# A minibinder against a DUF2147 domain-containing protein

The binder covered a patch of strands and loops on a DUF2147 domain-containing protein from Hyphomicrobiales. This surface placed exposed hydrophobic side chains beside arginines and aspartates, and the helical, 63-residue binder met it mainly with its first two helices and the loop that followed them.

Target sequence: MIDLLASSIVAVFTGLLSGPSAMATPFGIWQRADAQIEARFYPCGDKLCARVTAAKDKTARVRSGTALIQSAAKTGHNMWEGPVLDIDSSRTVAGVITLQGSETLSLKGCTATVFCRIDTWHRVK

Starting binder sequence: MDEFDLVDEMEEEAKKNPKIAKLFEELKRYFKKNNPEDFGKLPGALSILMRYYREQLEIAKKQ

All structures here were predicted, and every binding outcome was computed from them rather than measured. Each mutant was made from the running best, initially the starting binder, and compared with it. Substitutions always refer to the binder.

## The first helix and the loop after the second

The first mutant was F4Y/K32E/F39H. Binder F4 lay against target D86, V93, G109, T111 and F115 through R117, while K32 grazed target V114. Binder F39 rested on target F115 and made a backbone hydrogen bond with C116. For this variant, the predicted strength of binding shrank. No reliable pose emerged. Making both phenylalanines more polar may have weakened hydrophobic contact, though no single substitution could be blamed.

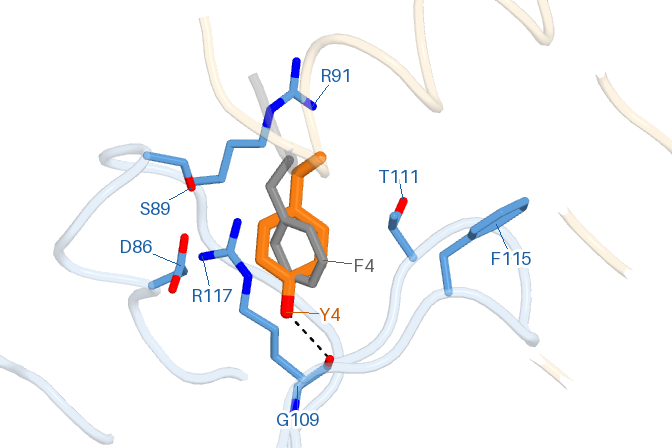
F4Y is shown near target D86, R91, T111, F115 and R117, with the old side chain gray, the new one orange and target residues blue. These views use one predicted model apiece and draw its polar contacts as dashes; the text counts only contacts that most of the models share.

P36Y/E37V/F39Y changed the binder loop, where P36 had no lasting target contact, E37 brushed target C116 and I118, and F39 sat against F115. In simulations of the complex, this variant was predicted to bind less favorably than the running best. Its placement was uncertain. Losing the proline's rigidity or adding a hydroxyl at position 39 could have unsettled the loop.

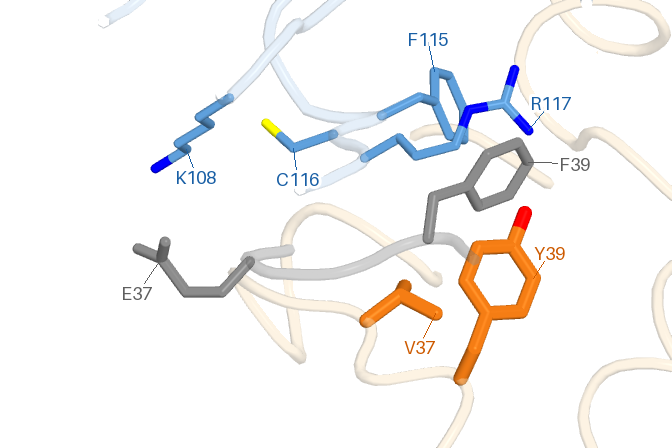
F39Y and E37V are shown near target K108, F115, C116 and R117, with the variant laid onto the earlier pose.

D5E/E11F altered two acids in helix 1. Binder D5 formed salt bridges with target R61 and R91, and E11 just reached target A112. With these substitutions, predicted affinity fell. The complex could not be modelled with confidence. D5E preserved the charge, so replacing an acid with a bulky ring at position 11 seemed the likelier cause.

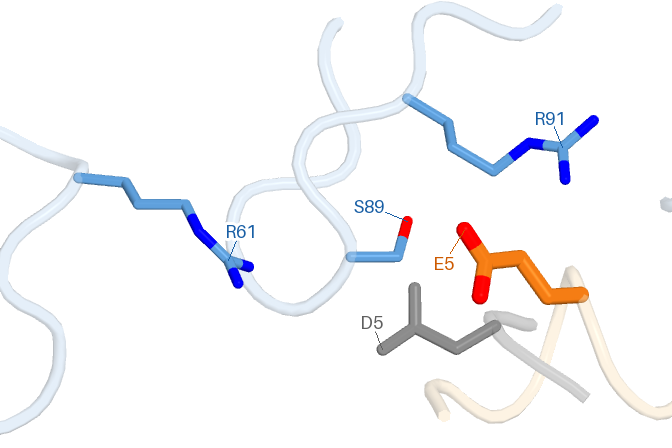
D5E is shown with target R61, S89 and R91.

F4I/D5E/P36I replaced the binder's broadly contacting F4, the D5 that paired with target R61 and R91, and the noncontacting P36. According to the structural model, it increased binding, and it became the running best. Binder I4 sat against target S89, R91 and T111, E5 kept only the R91 salt bridge, and I36 grazed V114. Elsewhere, binder E9 gained a salt bridge with R91, and D38 a hydrogen bond to the target's I118 backbone. The smaller residue at position 4 may have let the binder settle differently, but the credit belonged to all three substitutions together.

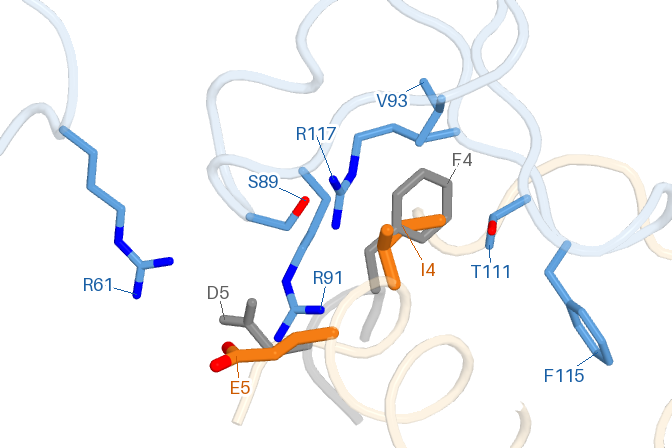
F4I and D5E are shown among target R61, S89, R91, V93, T111, F115 and R117.

E11F was next tested alone, at the binder position that skimmed target A112. The computed strength of binding shrank sharply, and no dependable pose was found. A rigid ring probably fitted poorly at this edge, where glutamate could bend toward water. This also supported E11F as the liability in D5E/E11F.

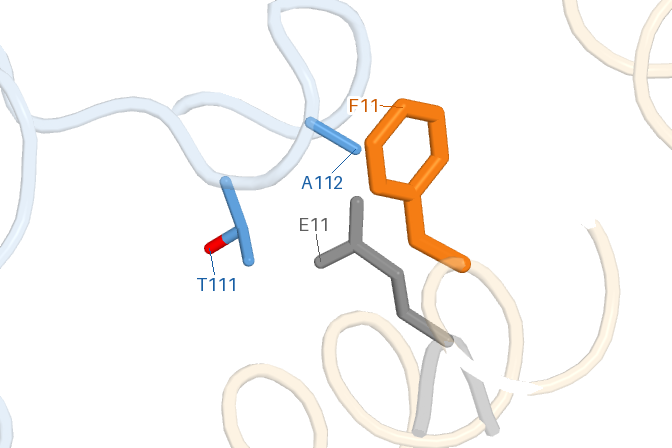
E11F is shown beside target T111 and A112.

## The contacts around target V114 and R91

K32I replaced a helix 2 lysine that now leaned on target V114. This mutant was predicted to bind more favorably than the running best and took its place. I32 kept the same contact. A branched hydrocarbon was plausibly a better partner for valine than a flexible chain with a charged tip.

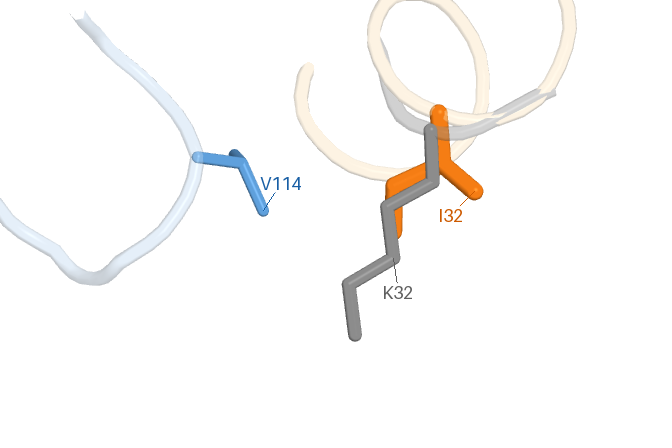
K32I is shown next to target V114.

E5S/L27R changed binder E5, which formed a salt bridge with target R91, and L27, which lay against target F115. Predicted affinity fell steeply. The model gave no trustworthy arrangement. Serine could not supply the ion pair, and arginine would have brought charge into a hydrophobic contact, so either could have done the damage.

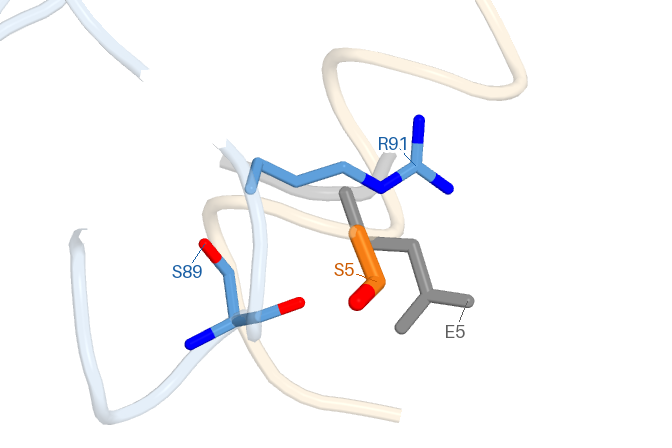
E5S is shown near target S89 and R91, with the variant laid onto the earlier pose.

I4L/E11D made two conservative changes, to binder I4, which touched target S89, R91 and T111, and to E11, which brushed A112. According to the model, the pair decreased binding. L4 instead contacted target D86, F115 and R117, while D11 still grazed A112. Leucine's different branching may have suited the site less well, although the shorter acid could also have contributed.

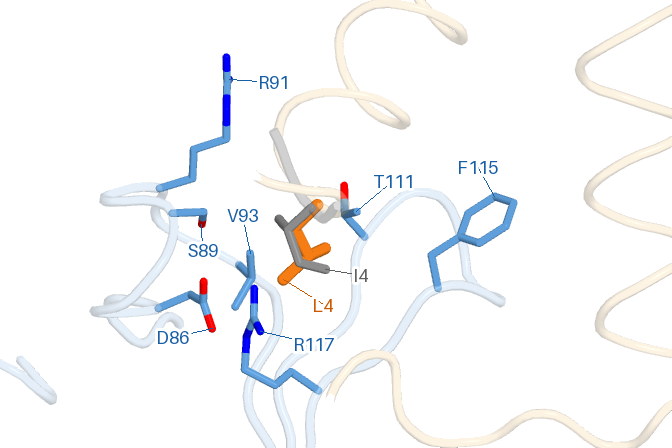
I4L is shown among target D86, S89, R91, V93, T111, F115 and R117.

E9I/K33E replaced binder E9, paired with target R91, and K33, which had no steady partner on the target. For this variant, the predicted strength of binding grew, making it the running best. I9 only brushed R91, E33 remained out of contact, and binder F24 gained a contact with target A112. Since a salt bridge was lost, the contacts offered no clear explanation.

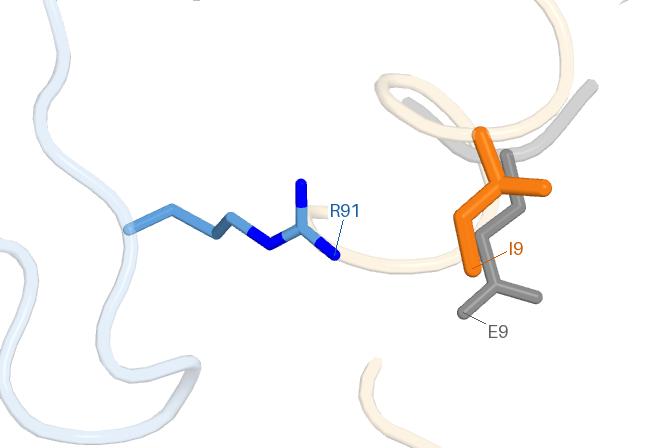
E9I is shown with target R91.

## The surface around target A112 and F115

E11F was tried again in this new background, where binder E11 lightly touched target T111 and A112. In simulations, the mutant was predicted to bind far less favorably than the running best. Its pose was again unresolved, suggesting that the intervening substitutions had made no room for the ring.

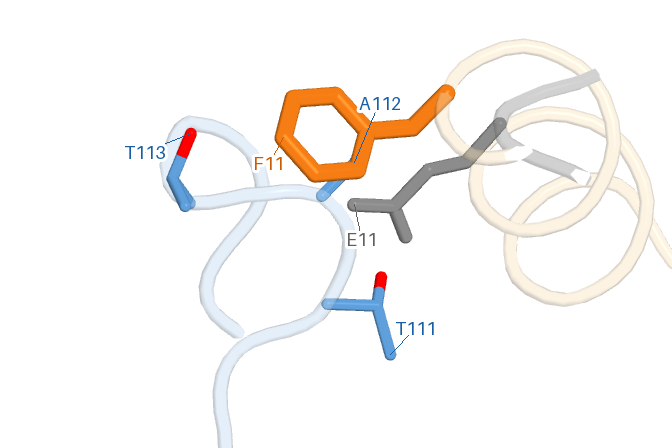
E11F is shown alongside target T111, A112 and T113.

F39P changed the binder loop residue that lay on target F115 and hydrogen-bonded to the backbone of C116. Predicted affinity dropped greatly, and the binder could not be placed reliably. Proline lacks both an aromatic ring and a backbone NH, and it restricts the chain, so it probably disrupted both interactions. All three replacements tried here occurred in designs predicted to be weaker, but only proline was tested alone.

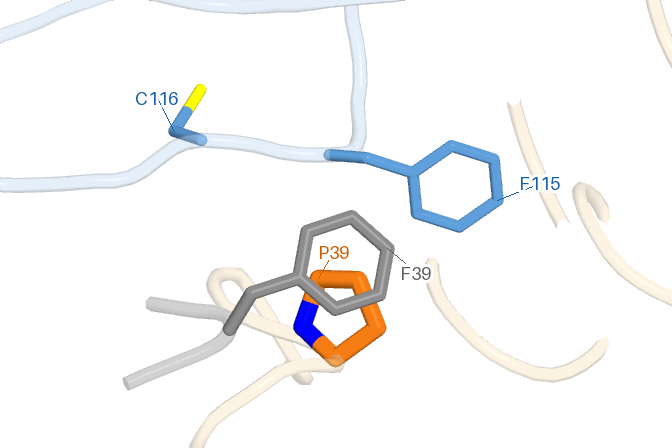
F39P is shown against target F115 and C116.

F24W/L27V/F31G altered three helix 2 residues that surrounded target F115, with F24 also touching A112. According to the model, it greatly decreased binding. No convincing complex formed. Enlarging one side chain while shrinking the others likely spoiled the cradle for F115, and glycine may also have destabilized the helix.

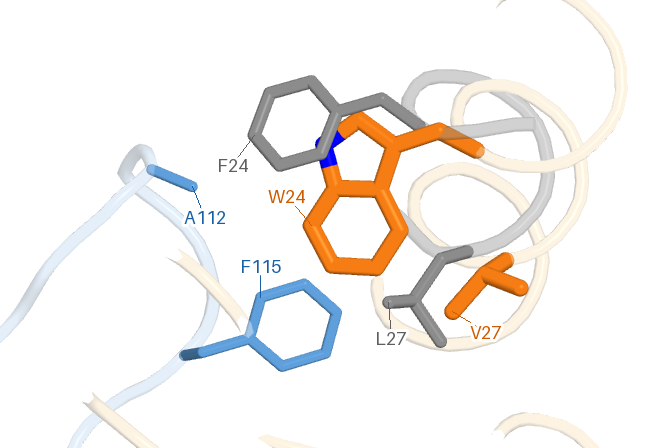
F24W and L27V are shown near target A112 and F115.

V7Y replaced a helix 1 valine tucked against target T111 and F115. The computed strength of binding shrank markedly. The pose became uncertain, probably because tyrosine was too large for a space that valine filled.

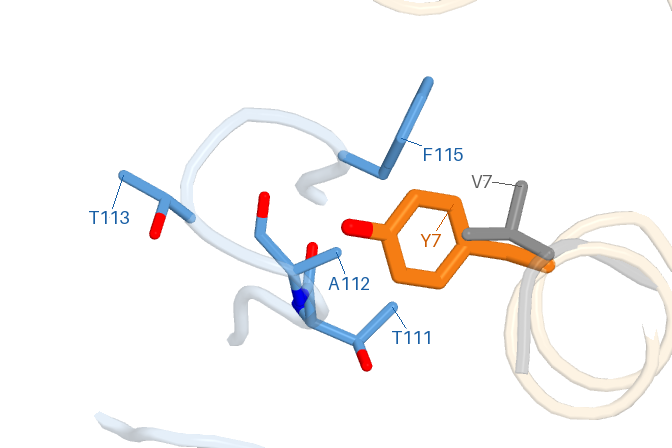
V7Y is shown near target T111, A112, T113 and F115, with the variant laid onto the earlier pose.

F24T changed only the binder ring that touched target A112 and F115. From the modelled complex, this mutant was expected to bind less favorably than the running best. T24 made no lasting target contact, and binder V7 lost its contact with T111, although E11 moved against A112. Threonine was apparently too short to complete the hydrophobic wall around F115.

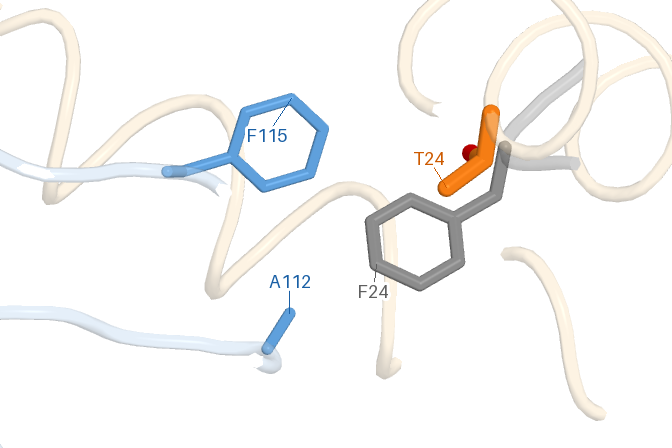
F24T is shown with target A112 and F115.

## The rim of helix 1 and the third helix

I9E restored the original glutamate where binder I9 grazed target R91. Predicted affinity held about steady, and the running best kept I9. The salt bridge with R91 returned but apparently added little, perhaps because binder E5 and D8 were already available to that arginine. This pointed to K33E as the likelier source of the earlier gain from E9I/K33E.

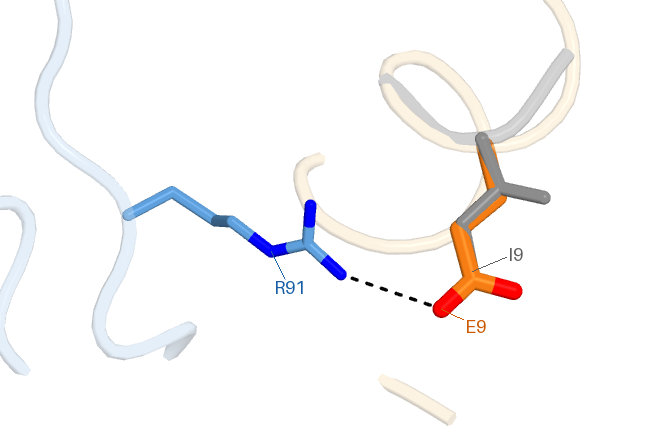
I9E is shown beside target R91.

Q56M changed a helix 3 glutamine with no steady target contact. According to the model, it greatly increased binding, and it became the running best. M56 did not contact the target either, but binder E3 regained a salt bridge with target R117, E11 settled against A112, and D38 against R117. The effect was presumably indirect, perhaps through better packing within the binder, though the contacts did not establish a cause.

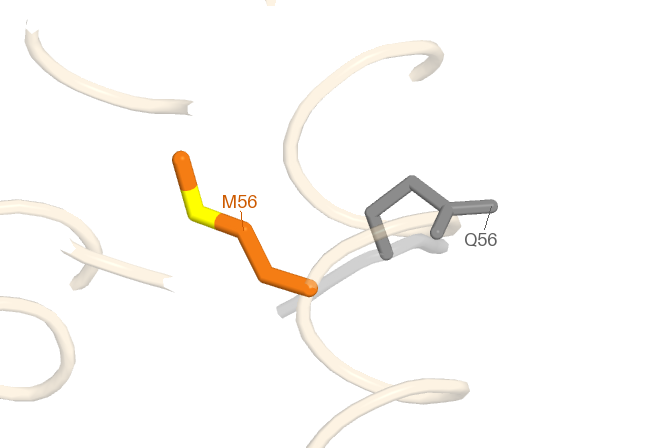
Q56M is shown with the old binder laid onto the new pose and no target residue close enough to draw.

## What the target wants from a binder

The best design overall carried F4I/D5E/E9I/K32I/K33E/P36I/Q56M. It had a confidently modelled interface and was predicted to bind far better than the starting binder.

Final binder sequence: MDEIELVDIMEEEAKKNPKIAKLFEELKRYFIENNIEDFGKLPGALSILMRYYREMLEIAKKQ

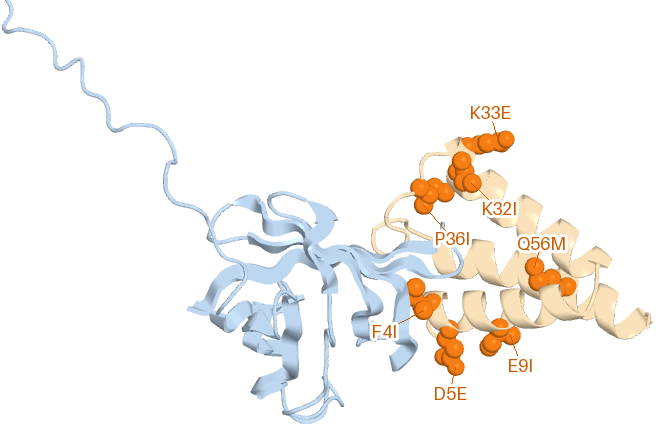
The final complex is shown with the target pale blue, the binder pale orange and the side chains that differ from the start as orange spheres.

The predictions favored a close hydrophobic cradle for target F115, built from a small V7, aromatic F24, F31 and F39, and aliphatic L27, with K28 alongside. Binder position 39 also supplied a backbone hydrogen bond to target C116, next to the one from D38 to I118. Isoleucine was favored at position 32 against target V114, and it served at position 4 near V93 and T111, though it was never tested there alone.

Around this core, the favored design set acids against the target's arginines, with E5 and D8 at R91 and D2 and E3 at R117. A further acid at position 9 made little predicted difference. Away from the interface, methionine was strongly favored at position 56.

The predictions argued against bulky rings at binder positions 7 and 11, proline at 39 and a small polar residue at 24. Less directly, they also disfavored adding charge to the F115 cradle or hollowing it out.